Researcher: The target is a cupin domain-containing protein from Emticicia.

Target sequence: MEKVALIRESVKTNKGKRTVIESEFAAGASIPLHYHRKFDKTFEVLEGEIRIWNGNEELVLKAGESATVKKDMVHTYQIGNSKVILKTTLEPGSLCFENAIKVMQGIHKDGEKGDLNTIENNNMVYMAIISKLTDSNFMGEAGATLETFLLSEEGKQVMYVQNELLEKYGEI

Starting binder: MLEFSDVFRVVRKKGDRYYVESDGRKYLAFVIAFTNSKTDSAKFFFFILLGDSLFFYPVTKKRRR

Structure prediction before any mutation:
């Protein structure tokens, strides 16, 4: 199975200075408005085109172009009619972010094999876990929905499931 | 009934999770809903988490006759 995301540089090999990821996204993807508290994020388009809104600035980036979103800046992205390949650099690096990728890939691989134990929880549990690991702080409806879920009975599972997933798929 | 965009072909379903294909790649899609408390409405998405952010793909809930 081919991976849709590859860790090219890990905090484990550069004293925490950066995380570098190469990722593929299918057409039509977007992400709600959000910000990161712990890192700056630089992305370069390797193939395709992405539209970003960073604060009040709107950019369309094509292959070979890059942009940096500073920590605490509210931003969003939109992928249009074609797939995109991005190179994403986090500065400083984030072991939690790297583990989010490993968790997602582990869940995907085990789900293909029919391992039901890793996917039996409410889907919002997994959104909450990945949001936390990637330091993704959502605004608007997504943020409100996630906040409400975390206060619910089902939201109580998030901490236990996160620990389980990190133990199974993550690295120290 | 959920209606995925033309980019994805549903291969298999289990509950709120779908195995989908796009452009030669296989994905496990998690369906979620974001709610607006002011309008009491919901928008449905699925996500396949990729390396730099949570990315969401819209789906629609088809009304039955």
């Amino acid at each position: 199975m081919e991976k849709v995301a590859l860790i090219r540089e890990s905090v484990k090999t550069n004293k925490g200075k950066r995380t570098v990821i190469e990722s593929e996204f299918a057409a039509g993807a977007s992400i709600p408005l959000h910000y990161h508290r712990k890192f700056d994020k630089t992305f370069e388009v390797l193939e395709g085109e992405i539209r970003i809104w960073n604060g009040n600035e709107e950019l369309v980036l094509k292959a070979g172009e890059s942009a940096t979103v500073k920590k605490d800046m509210v931003h969003t992205y939109q992928i249009g009619n074609s797939k995109v390949i991005l190179k994403t650099t986090l500065e400083p690096g984030s072991l939690c972010f790297e583990n989010a990728i490993k968790v997602m890939q582990g869940i995907h691989k085990d789900g293909e094999k029919g391992d039901l134990n890793t996917i039996e929880n409410n889907n919002m549990v997994y959104m909450a876990i990945i949001s936390k690991l990637t330091d993704s702080n959502f605004m608007g409806e997504a943020g409100a929905t996630l906040e409400t879920f975390l206060l619910s009975e089902e939201g109580k599972q998030v901490m236990y499931v996160q620990n389980e997933l990190l133990e199974k798929y993550g690295e120290i | 009934m959920l209606e995925f965009s033309d980019v994805f072909r549903v291969v298999r379903k289990k509950g709120d999770r779908y195995y989908v294909e796009s452009d030669g790649r296989k994905y496990l899609a998690f369906v979620i809903a974001f709610t607006n408390s002011k309008t009491d409405s919901a928008k449905f998405f699925f996500f396949i988490l990729l390396g730099d952010s949570l990315f969401f793909y819209p789906v629609t809930k088809k009304r039955r006759r």

All structures and binding outcomes here come from computation rather than measurement.

Does L28->Q + T35->E + K43->Q in the binder reduce its affinity for the target?

Modeller: Yes, predicted affinity falls, so the start remains the reference. Q28 gains hydrogen bonds to the backbone of target I107 and H108, but position 35 loses its backbone bond to target T145, and Q43 gives up the salt bridge to target E141. Removing a positive charge and adding a negative one near that glutamate may hurt, though no change is isolated.

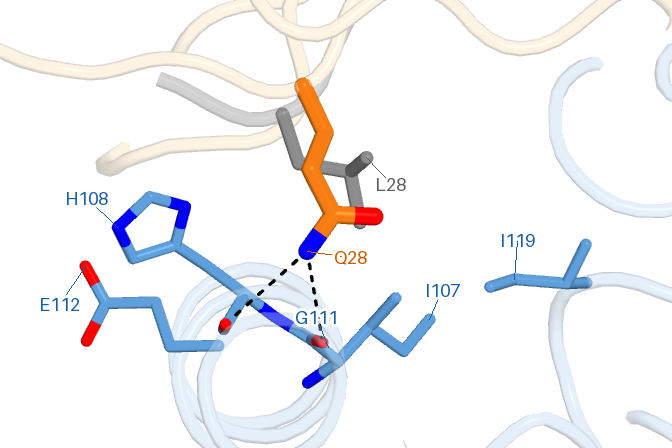
L28->Q near target I107, H108 and I119, with the old side chain gray, the new one orange and target residues blue. In every panel, a dashed line is a polar contact in that particular model; only those that persist from model to model count as bonds in the text.

Researcher: Does L28->T favour binding or disfavour it?

Modeller: Neither, the prediction suggests, and the reference stays. Leucine only grazes target H108, whereas threonine packs and hydrogen-bonds there. Binder R17 meanwhile loses bonds to target I119, N121 and N123, perhaps cancelling the gain.

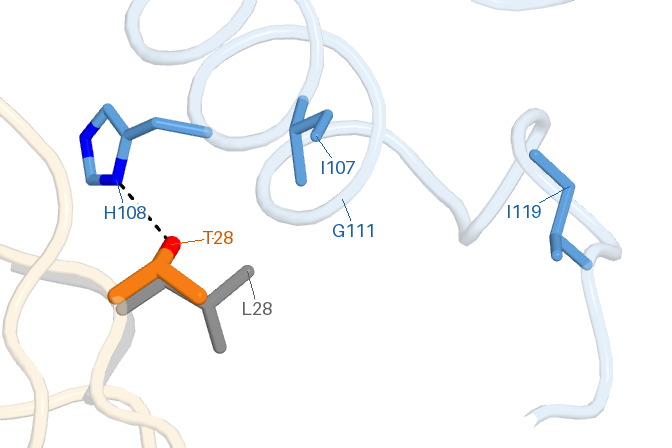
L28->T near target I107, H108 and G111.

Researcher: Can you tell me whether Y19->E + G51->N + Y57->F damages the interface?

Modeller: No, predicted binding holds, and the reference is unchanged. E19 trades contact with target G111 for a like charge near target E112, while N51 makes only glancing contacts. F57 loses tyrosine's bond to the backbone of target A26, but its ring still lies against target G28 and A29.

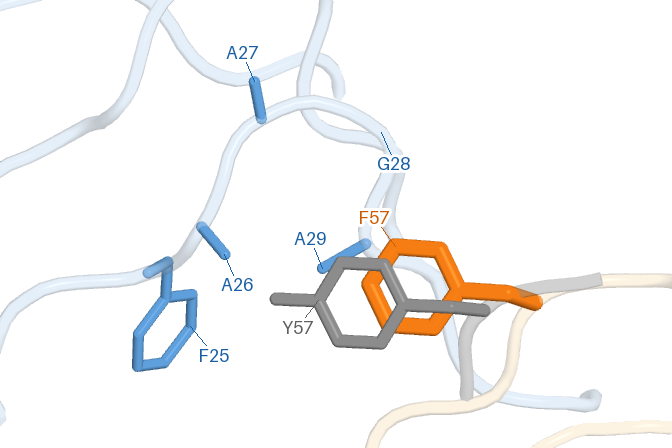
Y57->F beside target residues F25 to A29.

Researcher: Does the F55->N variant enhance binding?

Modeller: Yes, it enhances predicted binding and becomes the reference. Asparagine gives up phenylalanine's contacts with target S30 and I79, but keeps F25, A29 and Y77 and adds a hydrogen bond to Y77. Binder F56 also gains a backbone bond to target S30. A compact polar group may let this strand settle better.

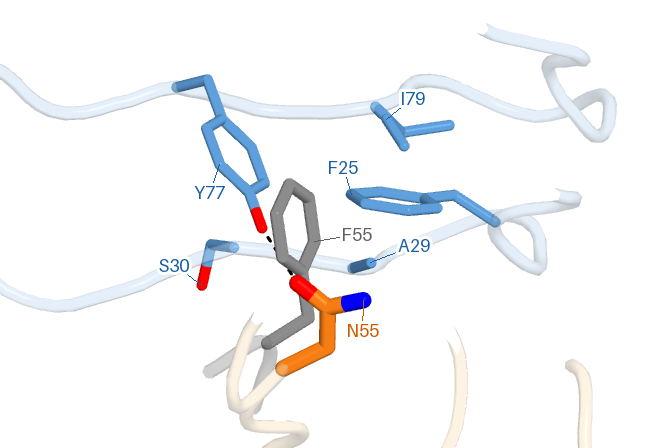
F55->N among target F25, A29, S30, Y77 and I79.

Researcher: If N36->K were made, would binding suffer?

Modeller: Yes, it is expected to suffer, so we keep N36. Asparagine packs and hydrogen-bonds against target E141, which lysine hardly reaches. An opposite charge seems to be no substitute for a well-placed bond.

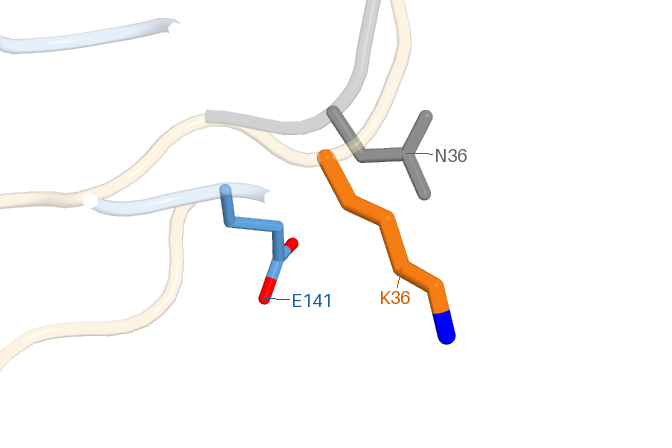
N36->K beside target E141.

Researcher: Does D16->N reduce affinity?

Modeller: Yes, modelled affinity drops, and D16 stays. This loop residue keeps its backbone bond to target N123 and even adds a side-chain bond, so local contacts don't explain the result. Elsewhere, binder F30 loses its packing on target I119, and binder L54 on target M127.

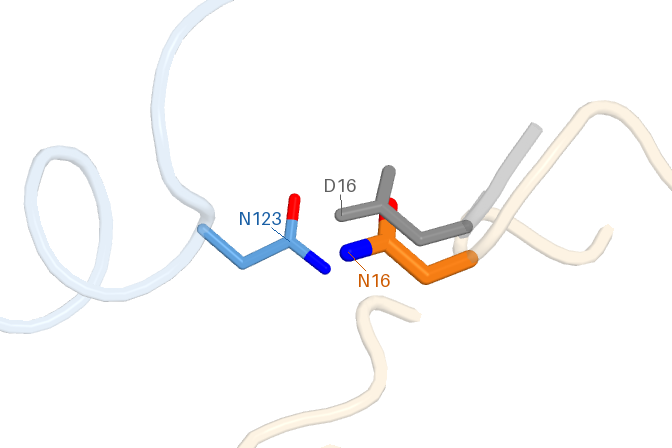
D16->N beside target N123.

Researcher: Does R17->K + F47->M + L54->M favour binding or disfavour it?

Modeller: It favours predicted binding, and all three changes enter the reference. K17 still bonds to target N121 and N123, though no longer to I119. M47 retains the packing on target Y126 and M127, and M54 that on target M127, I130, S131 and F138. Flexible methionines may fit this hydrophobic helix face more closely, but no single change can take the credit.

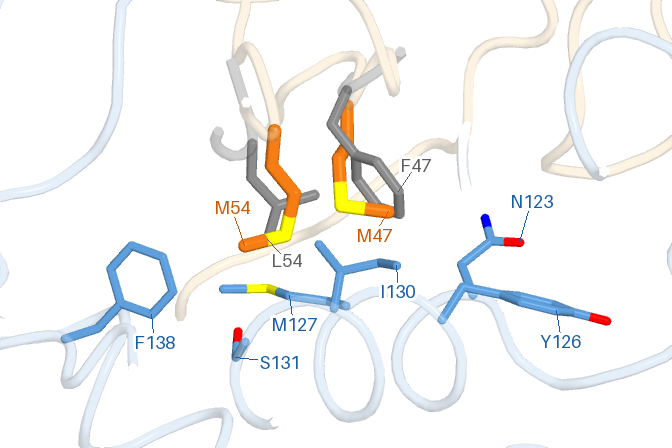
L54->M + F47->M against target Y126, M127, I130, S131 and F138.

Researcher: Would F34->L + L49->R + Y57->M damage the interface?

Modeller: Yes, predicted binding suffers severely, with no reliable bound arrangement, so we drop the variant. In the reference, F34 contacts target P32, M127, E141, A142 and T145; L49 rests on target M104 and I107; and Y57 covers target G28 and A29. Removing two rings and putting a charge in a greasy patch could each contribute.

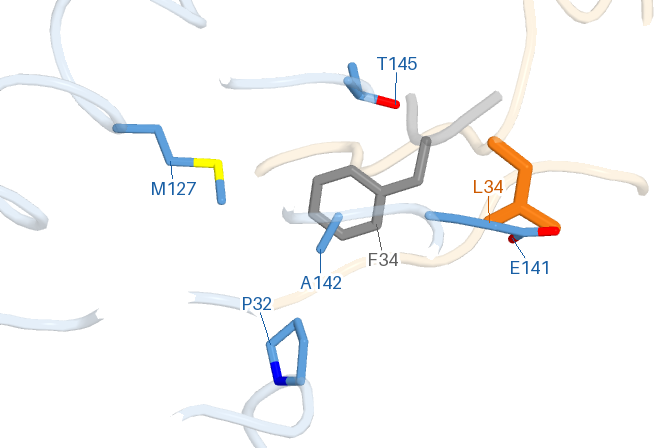
F34->L overlaid on the reference pose, with target P32, M127, E141, A142 and T145.

Researcher: Does V31->L enhance binding?

Modeller: No, computed binding is essentially unaltered, and V31 stays. This position bonds to target N123 through its backbone, which leucine supplies equally well.

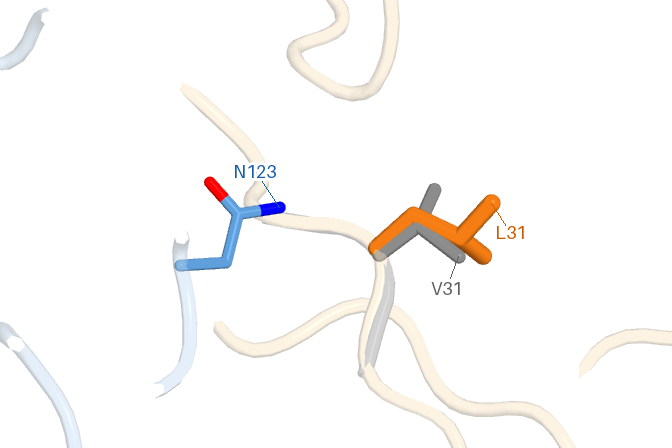
V31->L beside target N123.

Researcher: If we made M47->N, would binding suffer?

Modeller: Yes, greatly, according to the prediction, so M47 stays. Methionine packs on target Y126 and M127, while asparagine finds no lasting contact. Binder F34 also loses target P32, and binder K43 loses its salt bridge to target E141, suggesting a wider disturbance.

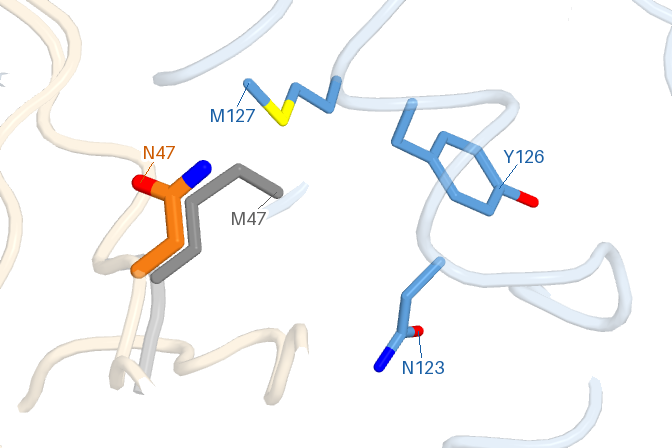
M47->N near target N123, Y126 and M127.

Researcher: Does Y57->T reduce affinity?

Modeller: Yes, predicted affinity falls sharply, and the binder can no longer be placed with confidence. We keep Y57. Target G28 and A29 leave backbone exposed for a flat ring to cover, which a short, branched threonine probably cannot do. Phenylalanine's acceptance in the earlier combination fits that reading.

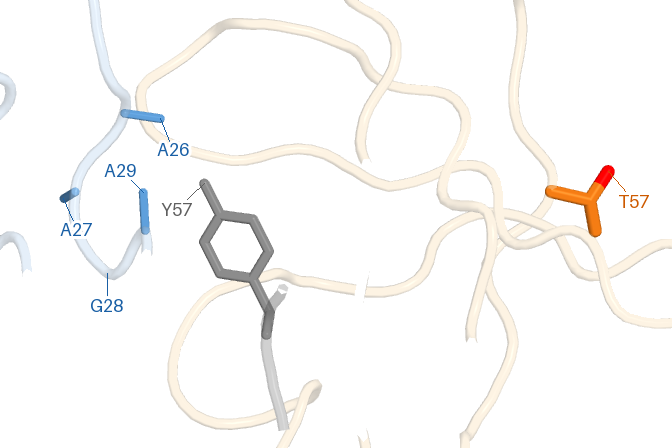
Y57->T overlaid on the reference pose, with target A26 to A29.

Researcher: Is T35->S favourable or unfavourable?

Modeller: Neither, it seems from the model, so T35 remains. Serine preserves the backbone bond to target T145, and threonine's methyl group appears dispensable.

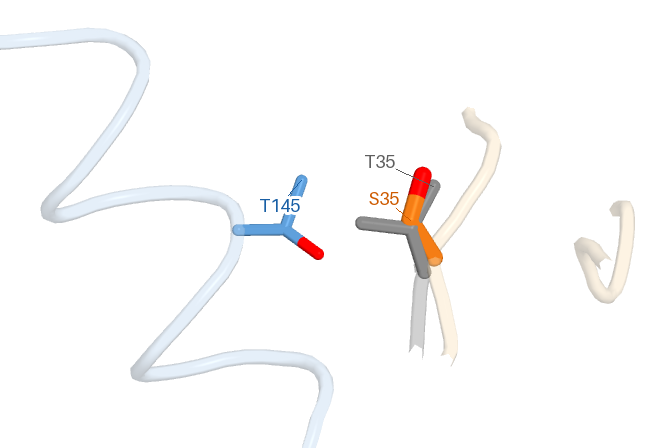
T35->S beside target T145.

Researcher: Can you say whether M47->E damages the interface?

Modeller: No, binding is predicted to hold, though M47 stays. Like asparagine, glutamate loses the packing on target Y126 and M127, so that loss alone cannot explain asparagine's large penalty. Binder L2 and F8 gain contacts along target A26 to G28, which might compensate, but the difference is not clearly explained.

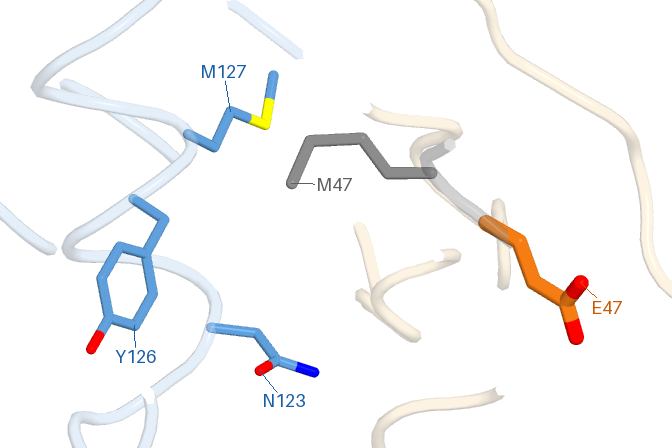
M47->E near target N123, Y126 and M127.

Researcher: Does the Y27->F variant enhance binding?

Modeller: No, predicted binding is about the same, and Y27 stays. Tyrosine packs on target H108 and phenylalanine merely brushes it, so that contact probably contributes little.

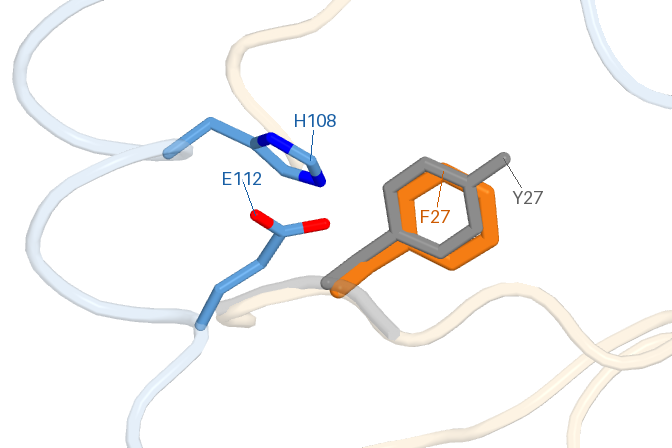
Y27->F near target H108 and E112.

Researcher: Would binding suffer with Y27->L + D52->R + M54->R?

Modeller: Yes, it is expected to suffer badly, with no dependable docked structure, and the reference stands. Besides losing the ring by target H108, the variant replaces D52, which bonds to target T88 and packs on I21 and F25. It also puts a charge where M54 meets target M127, I130 and F138. The bulky arginines are plausible causes, but neither is isolated.

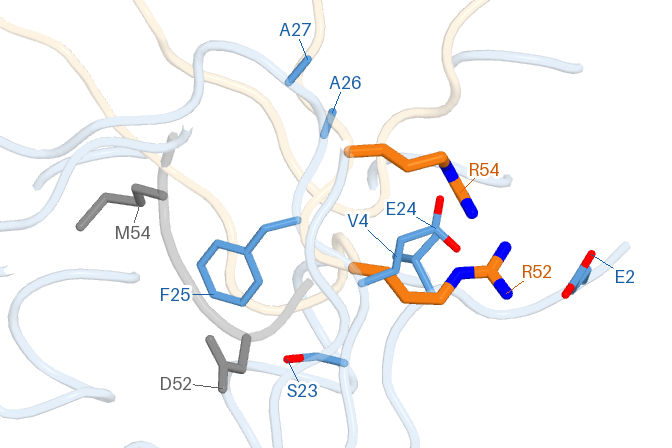
D52->R + M54->R overlaid on the reference pose, with target E2, V4 and S23 to A27.

Researcher: Does L49->F reduce affinity?

Modeller: No, it raises predicted affinity, and F49 joins the reference. Phenylalanine keeps leucine's contacts with target M104 and I107 and also reaches I130. The larger ring probably fills this hydrophobic space between helices more completely.

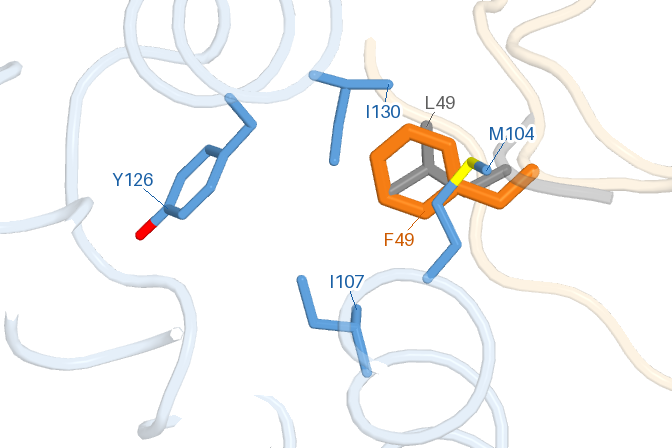
L49->F among target M104, I107, Y126 and I130.

Researcher: Does N55->R favour binding or disfavour it?

Modeller: It strongly disfavours modelled binding, so N55 stays. Arginine still contacts target A29, bonds to target Y77 and adds packing on F25 and Y77. However, binder G51 loses its backbone pairing with target E24, and binder Y57 loses bonds to the backbone of target A27 and A29. The long, charged side chain may unsettle its neighbours.

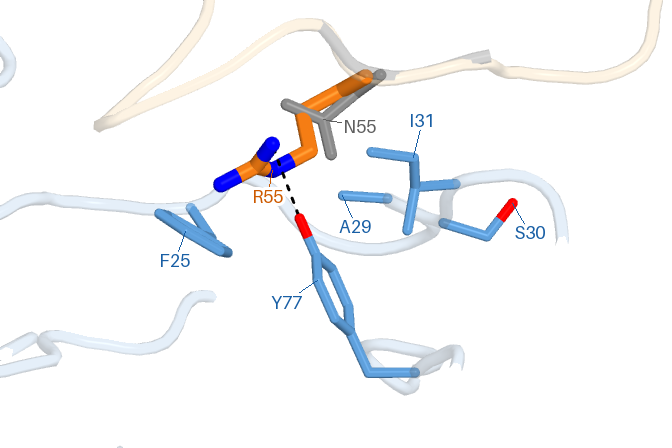
N55->R among target F25, A29, S30, I31 and Y77.

Researcher: Does K43->G damage the interface?

Modeller: Yes, binding is predicted to weaken, and we keep K43. Glycine removes the salt bridge to target E141 and may also loosen the binder's strand. The earlier variant containing Q43 lost that bridge too, and also fared worse.

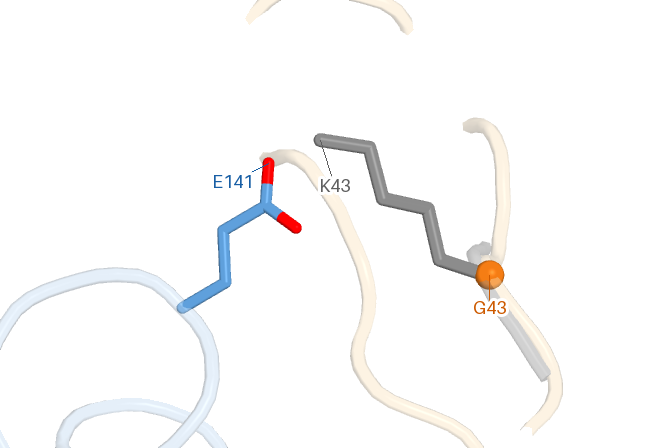
K43->G beside target E141.

Researcher: Does L2->E + D16->N + Y19->L enhance binding?

Modeller: No, computed binding is little changed, and the reference stays. Binder position 2 loses its packing on target A27 and G28, and N16 keeps only the backbone bond to target N123. L19 gives up tyrosine's contacts with target G111 and E112 and just skims L116. These contacts appear expendable together, though they don't explain why D16->N carried a penalty alone in an earlier reference.

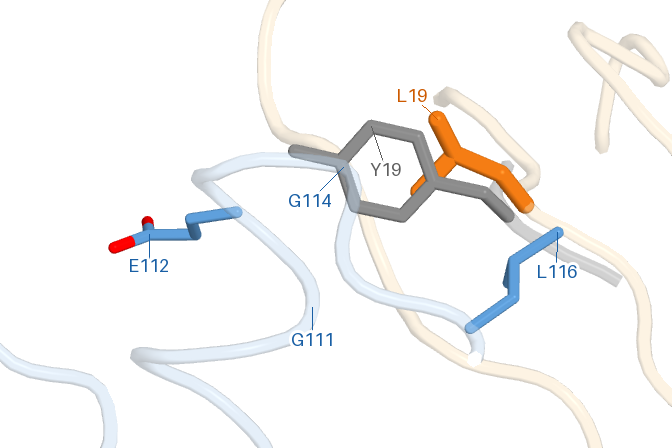
Y19->L near target G111, E112, G114 and L116.

Researcher: Which design is best overall?

Modeller: The one carrying R17->K + F47->M + L49->F + L54->M + F55->N. Its predicted binding is far better than the start's, and its interface is modelled with confidence.

Final binder: MLEFSDVFRVVRKKGDKYYVESDGRKYLAFVIAFTNSKTDSAKFFFMIFLGDSMNFYPVTKKRRR

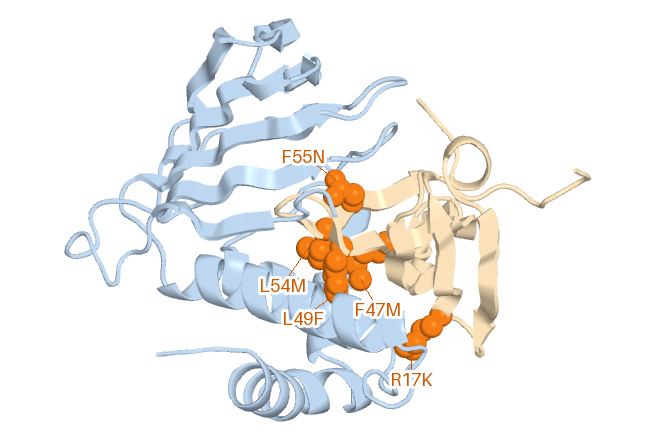
The final complex, with the target pale blue, the binder pale orange and side chains that differ from the start as orange spheres.

Researcher: What does this target want from a binder?

Modeller: The predictions favour hydrophobic cover for the target's helices. That means phenylalanine at binder position 49 against target M104, I107 and I130, with binder F30, I32, F34, M47 and M54 around target Y126, M127 and F138. Along the target's A27 to P32 loop, they favour a compact asparagine at 55 bonding to target Y77, backbone pairing from F56 to target S30, and an aromatic ring at 57.

Among polar contacts, they favour keeping binder N36 and K43 on target E141. The best design also has K17 bonding to target N121 and N123, and D52 to target T88. Binder positions 27, 31 and 35 accept conservative substitutions.

The predictions argue against arginine at 55, threonine at 57, asparagine at 47, lysine at 36 and removing the charge at 43. Arginine at 49, 52 or 54 is suspect, though seen only in combinations. An added hydrogen bond does not guarantee better predicted binding, particularly when neighbouring contacts are lost.